Designing a minibinder for a Nocardiopsis DUF3558 protein

How can a small helical protein grip a surface made of strands and loops, crowded with aspartates and serines, and dotted with arginines and aromatic rings? Polar groups that give up water need new partners, while nonpolar groups need a close fit. That is the problem posed by this site on a DUF3558 domain-containing protein from Nocardiopsis. All structures and binding effects here are computed, and none is measured.

Target sequence: MRGPGWAATAAAVVLVGGCSGEVELADRDSIDQFGVPALDLDAEHPCDLVPDATAVELGILHEDGSGSAQSDGNCYFTNRVDASVDVRVDRFDEDLATESAVAATVSAAFSGAEGREFASVEGYPGFTTAFPDSCDLLVATSDEHELFVQVSADDACDTAVEVARTVIANSPES

Starting binder: MSFEELKERFFDLLEKFFATSDLKEADKLMEQITDVYKQMEEYAEKHGVDPETMGKLGRFYRFAKYRYEFMQRR

Modelled complex:
């Protein structure tokens, strides 16, 4: 492969010797093991993580800035024509797990669920789950937090990744 | 009610729905969204609406239902 971006595919991981790449990733349980800093996602102002100008450029918001809505921990965008996005900045559910958000995310990424693929977003571990008319992207951003992006659009998984890249770029380190 | 008025109401409801974390409010909004969507389907069957337009509106409706299911898991 000539480009550095090929490393995000399962095929690139498999080049290390069959399933050995998946085993190594599945054992990881901290964000430090991915060589990236933990992020402090802004749960109080989640729409600020995707500025309106960027949302318009991505085609998920109407040019006049209408079509965004905020609640605790999420921001919704629509262009009112053919695209909707919900961005959630959630705390991992402490009641259900003794393992980290990273371990849970990586385990789910390699679960074998239909339409699911591991995704690295700016080095953060995640996965996409593709549906006929939408895509879910979950990204572990610290040992305790996840970024969840749901998209209904043409090229929904690509849009989800670009939204997540934007959120990560606008989030301070913990 | 015209199709454009139904569409405007549909998107106004969607924006309110995604803006709430209150499950009781979400319940009411989801019911209203469903009702407006069914009215748009009935309009389309009776008067003809571009199938691509209805397909896209269907994606918005299914997206709202999916969000609603996530809210109910908590």
């Amino acid at each position: 492969m000539r480009g550095p971006g090929w490393a995000a595919t399962a095929a690139a991981v498999v080049l290390v010797g069959g399933c050995s790449g998946e085993v190594e990733l599945a054992d990881r349980d901290s964000i430090d093991q991915f060589g990236v800093p933990a992020l402090d996602l802004d749960a109080e102002h989640p729409c600020d993580l995707v500025p309106d100008a960027t949302a318009v450029e991505l085609g998920i918001l109407h040019e006049d800035g209408s079509g965004s809505a905020q609640s605790d921990g999420n921001c919704y965008f629509t262009n009112r024509v053919d695209a909707s996005v919900d961005v959630r900045v959630d705390r991992f559910d402490e009641d259900l797990a003794t393992e980290s958000a990273v371990a849970a995310t990586v385990s789910a990424a390699f679960s074998g669920a239909e339409g699911r693929e591991f995704a690295s977003v700016e080095g953060y571990p995640g996965f996409t789950t593709a549906f006929p008319d939408s895509c879910d992207l979950l990204v572990a951003t610290s040992d305790e937090h996840e970024l969840f992006v749901q998209v209904s659009a043409d090229d929904a998984c690509d849009t989800a990744v670009e939204v997540a890249r934007t959120v990560i770029a606008n989030s301070p380190e913990s | 009610m015209s199709f454009e008025e139904l569409k405007e109401r549909f998107f106004d409801l969607l924006e309110k729905f995604f803006a709430t974390s209150d499950l009781k409010e979400a319940d009411k909004l989801m019911e209203q969204i469903t009702d407006v969507y069914k009215q748009m389907e009935e309009y389309a069957e009776k008067h003809g609406v571009d199938p691509e337009t209805m397909g896209k509106l269907g994606r918005f409706y299914r997206f709202a239902k999916y969000r609603y299911e996530f809210m109910q898991r908590r």

The binder has 74 residues and faces the target with helices 1 and 3. Every mutation is in the binder, and each variant is made from and compared with the working design, the best at that point.

What does Phe18→Tyr do in helix 1?

Result: It is predicted to weaken binding. Phe18 lies against the target's Tyr76 and Asp86, with a backbone hydrogen bond to Asn74. With the added hydroxyl, the binder docks differently and the ring meets the target's Phe131 instead.

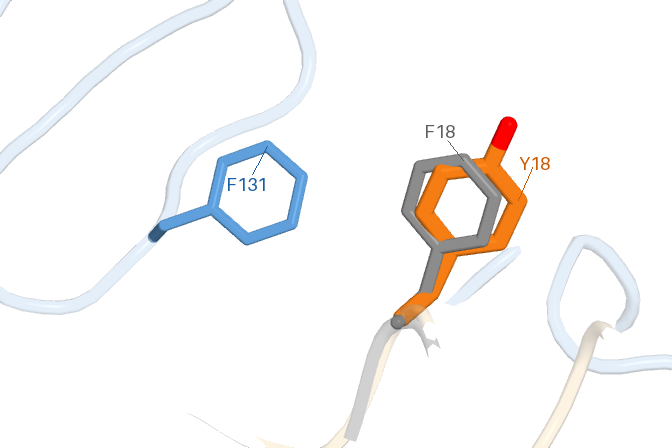
Phe18→Tyr near the target's Phe131, with the old binder laid onto the new pose, the old side chain gray, the new one orange and target residues blue. These views use one predicted model apiece and draw its polar contacts as dashes; some don't hold up in repeat predictions, and the text doesn't count them.

How does Ala19→Leu + Phe63→Trp + Arg67→Ala fare?

Result: This is a much poorer predicted binder, and it cannot be placed reliably. Tryptophan may crowd the space Phe63 occupies by the target's Ser84 and Gln150 to Ser152. Alanine cannot keep Arg67's bonds to the target's Asn74 and Asp86, while leucine adds bulk at the rim.

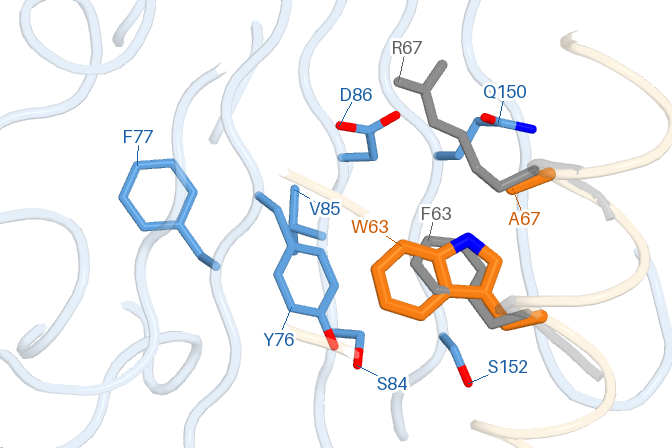
Phe63→Trp + Arg67→Ala laid onto the earlier pose, near the target's Ser84, Asp86 and Gln150.

What about Glu8→Asp + Ala19→Val + Phe63→Tyr?

Result: Predicted binding weakens sharply. The binder docks another way, with Asp8 paired to the target's Arg2 and Tyr63 against its Phe127, Leu138 and Phe148. Val19 has no lasting partner. The original fit is lost, though no single mutation can be blamed.

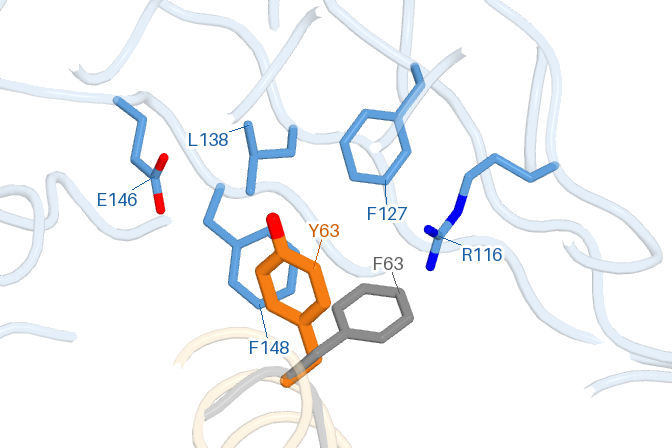
Phe63→Tyr with the target's Phe127, Leu138 and Phe148, the old binder laid onto the new pose.

What follows from Glu15→Met + Phe18→Tyr + Phe60→Val?

Result: The combination is predicted to strengthen binding greatly and becomes the working design. Position 15 gives up a salt bridge to the target's Arg80, but methionine stretches along its Gly67, Ser68, Ala69 and Tyr76, plausibly a better cover for that ring than a carboxylate. Tyr18 now stays by the target's Tyr76. Val60 touches only the target's Asp82, where phenylalanine spanned Arg80 to Ser84. Since Phe18→Tyr is unfavorable alone, its companions appear to supply the gain or change its effect.

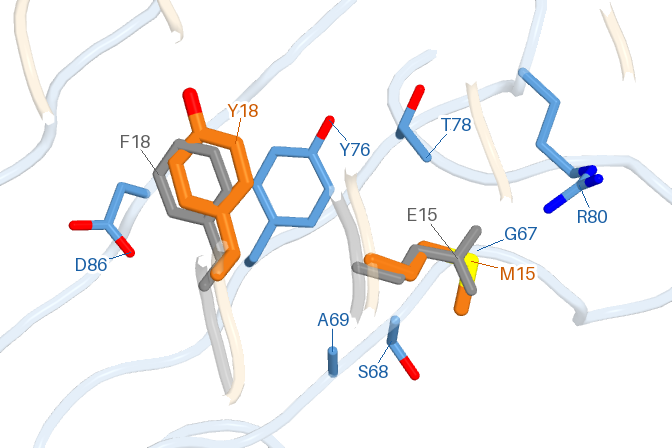
Glu15→Met + Phe18→Tyr beside the target's Gly67, Ser68, Ala69 and Tyr76.

Does the isomer swap Leu14→Ile matter in helix 1?

Result: It is predicted to weaken binding greatly. Isoleucine presses closer to the target's Tyr76, which leucine only grazes, but the binder's Arg59 and Phe63 lose some contacts as others form. Branching near the backbone may disturb how the helices sit; the contacts alone do not explain so large an effect.

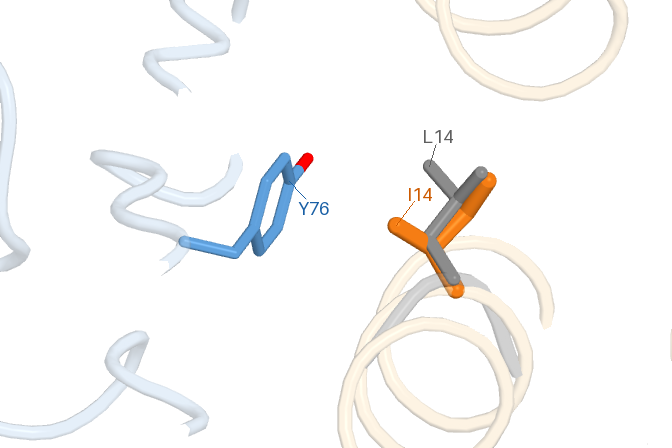
Leu14→Ile beside the target's Tyr76.

What happens with Phe11→Tyr, also in helix 1?

Result: The variant is a poorer predicted binder. Phe11 rests against the target's Thr78, Arg80 and Val81. Tyrosine keeps Arg80 and hydrogen-bonds to the Val81 backbone but leaves Thr78. The new bond apparently fails to repay the altered packing.

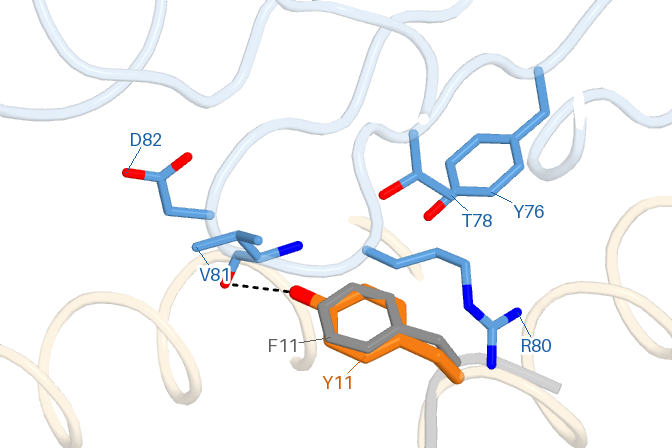
Phe11→Tyr with the target's Thr78, Arg80 and Val81.

How does Phe11→Asn + Tyr18→Ile + Arg59→Met compare?

Result: Predicted binding is far weaker, with no dependable placement. Helix 1 loses the rings that meet the target's Arg80 and Tyr76, and methionine cannot replace Arg59's bonds to the target's Asp82 backbone and Asp154. The three effects cannot be separated.

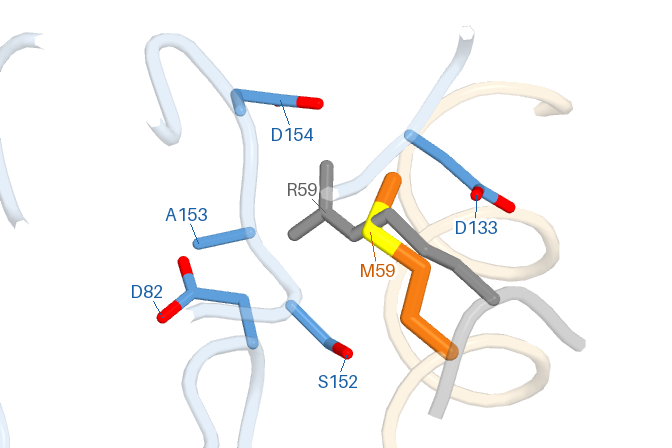
Arg59→Met near the target's Asp82, Asp133 and Asp154.

What is the effect of Asp12→Asn + Tyr18→Lys + Ala19→Ser?

Result: These mutations are predicted to weaken binding substantially. Neutral Asn12 loses the salt bridge to the target's Arg80, and Ser19 finds no stable partner. As the binder shifts, Lys18 pairs with the target's Asp72, seemingly a poor exchange for a ring against Tyr76.

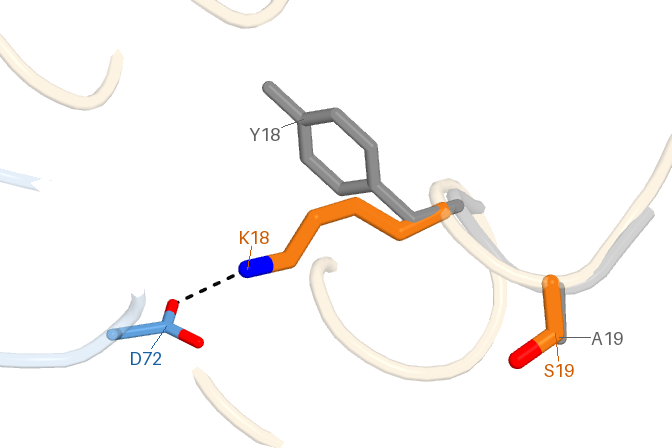
Tyr18→Lys + Ala19→Ser with the target's Asp72, the old binder laid onto the new pose.

What does Glu52→Lys + Val60→Ile + Phe63→His do in helix 3?

Result: It yields a far poorer predicted binder, whose position is uncertain. Glu52 has no steady contact to lose. Isoleucine adds bulk by the target's Asp82, and histidine puts a polar ring by its Gln150, but the cause remains unclear.

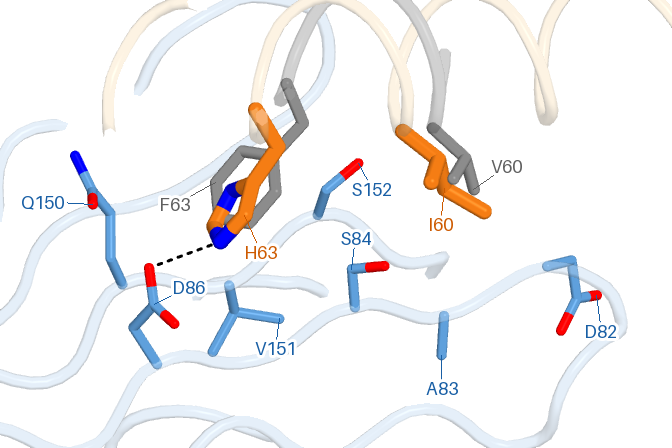
Phe63→His + Val60→Ile near the target's Asp82, Ser84 and Gln150.

And Phe63→Asn by itself?

Result: This mutation is predicted to strengthen binding and joins the working design. Phenylalanine touches the target's Ser84, Ser134 and Gln150 to Ser152. Asparagine covers less, but hydrogen-bonds to Gln150 and stays against Ser152. A compact amide probably suits this polar patch better than a ring. The binder's Tyr18 also gains contact with the target's Asp86.

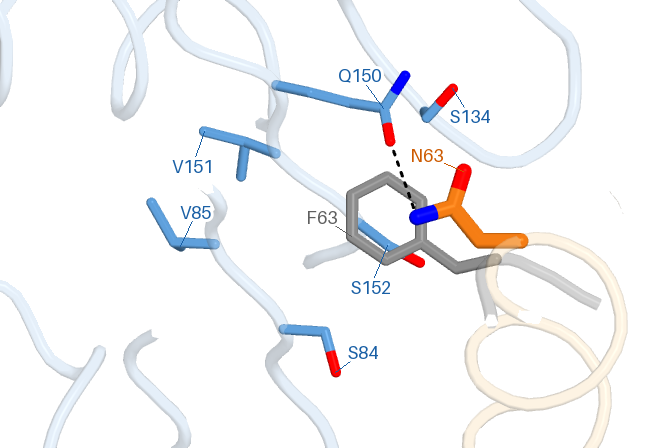
Phe63→Asn among the target's Ser84, Gln150 and Ser152.

How does Glu8→Tyr + Met15→Gln + Leu57→Ile perform?

Result: It is a much poorer predicted binder, with no trustworthy docking. Glu8 and Leu57 only skim the target, whereas Met15 lies along its Gly67, Ser68, Tyr76 and Thr78. Making that side chain polar is a plausible cost, though the other mutations could disturb the helices.

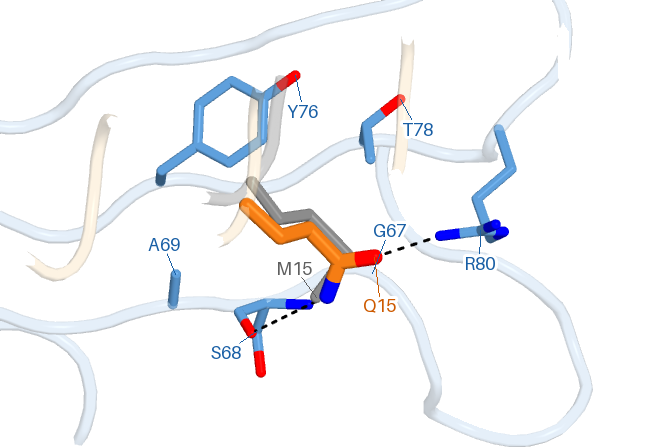
Met15→Gln near the target's Gly67, Ser68, Tyr76 and Thr78.

What comes of Leu14→Phe + Val60→Thr + Arg67→Asp?

Result: Predicted binding falls steeply, and the complex has no settled arrangement. Arg67 forms a salt bridge with the target's Asp86, so aspartate there would likely be repelled. Phenylalanine may also crowd the target's Tyr76, while threonine adds a hydroxyl by its Asp82.

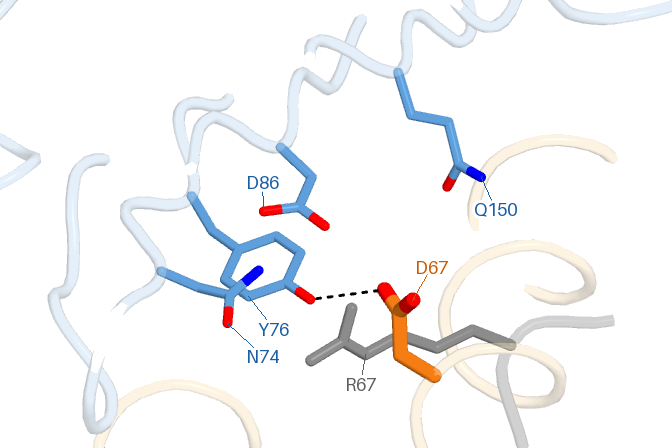
Arg67→Asp near the target's Asn74 and Asp86.

What about Phe11→Tyr + Ala19→Tyr + Arg62→Leu?

Result: The set is predicted to weaken binding greatly. Tyr11 still meets the target's Thr78 and Arg80 but not Val81, and Tyr19 reaches little more than alanine does. Leu62 forfeits a salt bridge to the target's Asp133. The binder shifts, parting its Lys56 from the target's Asp82, so the cost may be spread across both helices.

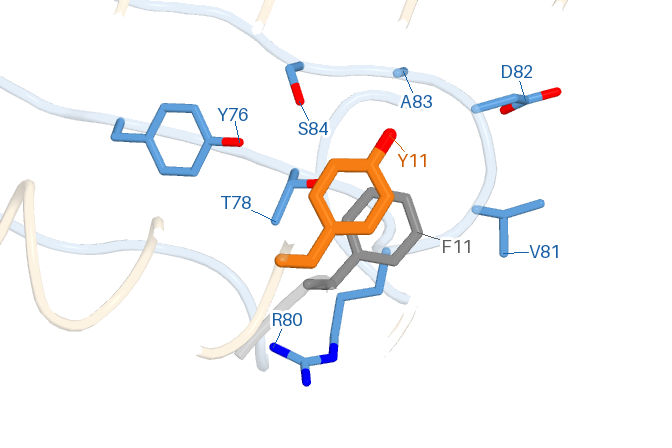
Phe11→Tyr with the target's Thr78, Arg80 and Val81.

What happens with Lys56→Phe + Arg59→Gly + Arg67→His in helix 3?

Result: This is a better predicted binder and becomes the working design. Lys56 and Arg59 give up their salt bridges, to the target's Asp82 and Asp154. Instead, Phe56 spreads over the target's Val81 to Ser84 and Ser152, and the binder's backbone at positions 56 and 60 hydrogen-bonds to Ser152. Glycine hardly touches the target but may let the helix approach. His67 hydrogen-bonds to the target's Asp86 and Arg88, a mixed pair that suits a ring able to donate and accept. Credit belongs to the set.

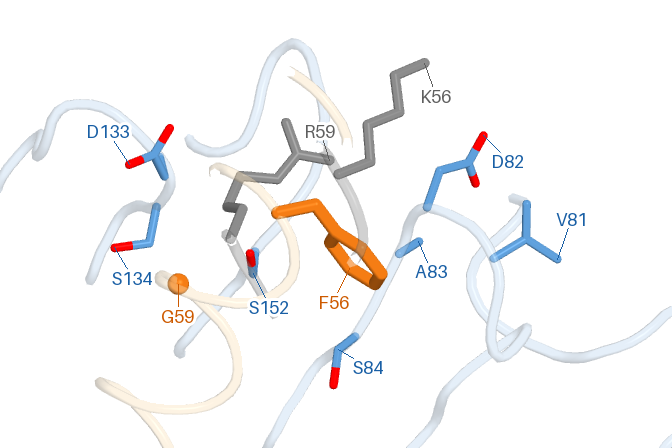
Lys56→Phe + Arg59→Gly by the target's Val81, Asp82, Ser84 and Ser152.

How does Tyr18→Ala + Ala19→Thr + Arg62→Gln fare?

Result: It is predicted to weaken binding considerably. Ala18 still touches the target's Tyr76 but not Asp86. Thr19 reaches the target's Ala69, while the binder's Met15 slips off the target's Gly67 and Ser68. Gln62 loses arginine's contacts with the target's Phe131, Ser134 and Asp136. Looser packing along helix 1 may contribute.

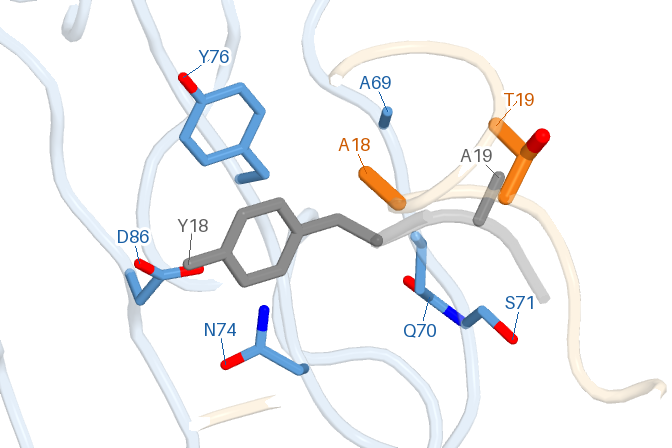
Tyr18→Ala + Ala19→Thr near the target's Ala69, Ser71, Tyr76 and Asp86.

What does Arg62→Lys do alone?

Result: Predicted binding is essentially unchanged, and Arg62 stays. Lysine keeps the contact with the target's Phe131 and the salt bridge to Asp136. The missing hydrogen bond to its Ser134 seems to matter little.

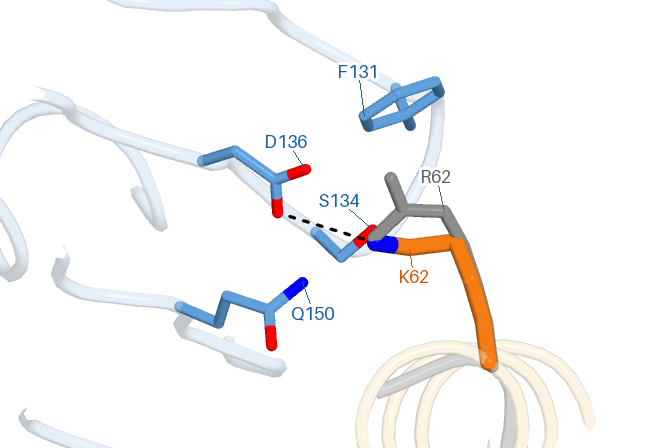
Arg62→Lys with the target's Phe131, Ser134 and Asp136.

And Arg62→Phe?

Result: This is about as good a predicted binder, so Arg62 again stays. Phenylalanine makes no lasting contact, although the binder's Tyr66 gains a hydrogen bond to the target's Arg91. The salt bridge at position 62 thus appears dispensable, which points toward positions 18 and 19 in the variant containing Arg62→Gln.

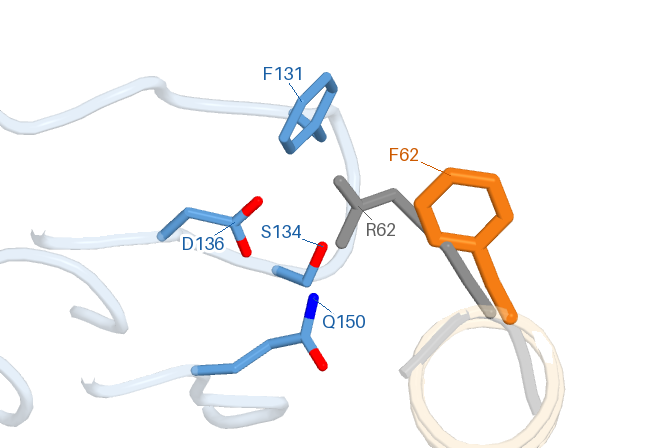
Arg62→Phe near the target's Phe131, Ser134 and Asp136.

What is the effect of Met15→Ala + Ser21→Asn + Gly59→His?

Result: The variant is predicted to weaken binding. Alanine abandons most of methionine's patch, merely brushing the target's Ala69. Asn21, in a loop, hydrogen-bonds to the target's Asp72, and His59 touches its Ser134, but the backbone bonds from binder positions 56 and 60 to the target's Ser152 vanish. The added bulk may hold helix 3 away.

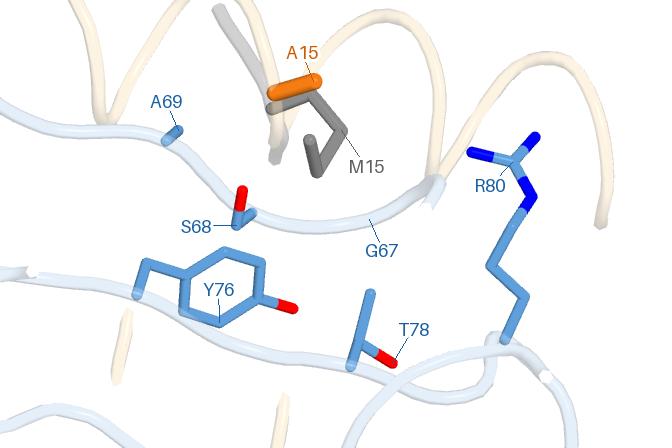
Met15→Ala near the target's Gly67, Ser68, Ala69 and Tyr76.

The best design overall carries Glu15→Met + Phe18→Tyr + Lys56→Phe + Arg59→Gly + Phe60→Val + Phe63→Asn + Arg67→His. It is a far better predicted binder than the start, and its interface is modelled with confidence.

Final binder: MSFEELKERFFDLLMKFYATSDLKEADKLMEQITDVYKQMEEYAEKHGVDPETMGFLGGVYRNAKYHYEFMQRR

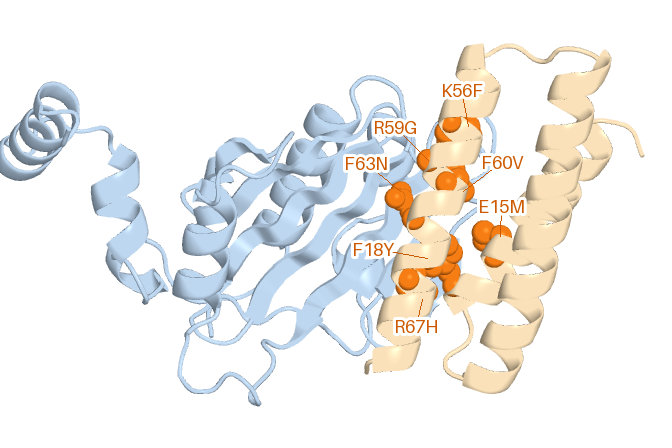
The final complex, with the target pale blue, the binder pale orange and side chains that differ from the start as orange spheres.

On binder helix 1, the predictions favor Phe11 against the target's Thr78 and Arg80, Asp12 paired with Arg80, and a long nonpolar residue at 15 with an aromatic at 18 around the target's Tyr76. On helix 3, they favor a ring at 56 over the target's Val81 to Ser84, small residues at 59 and 60, a compact amide at 63 by the target's Gln150, and histidine at 67 between its Asp86 and Arg88. The binder's Tyr66 and Phe70 also lean on the target's Arg88, though neither is varied, and position 62 tolerates lysine or phenylalanine.

The predictions disfavor isoleucine at binder position 14 and tyrosine at 11. Less certainly, since the evidence comes from combined mutations, they argue against rings at 63, an acid at 67, replacing Ala19, and shortening Met15 or making it polar. Despite its many aspartates, this site appears to reward close fit and well-placed hydrogen bonds more than additional salt bridges.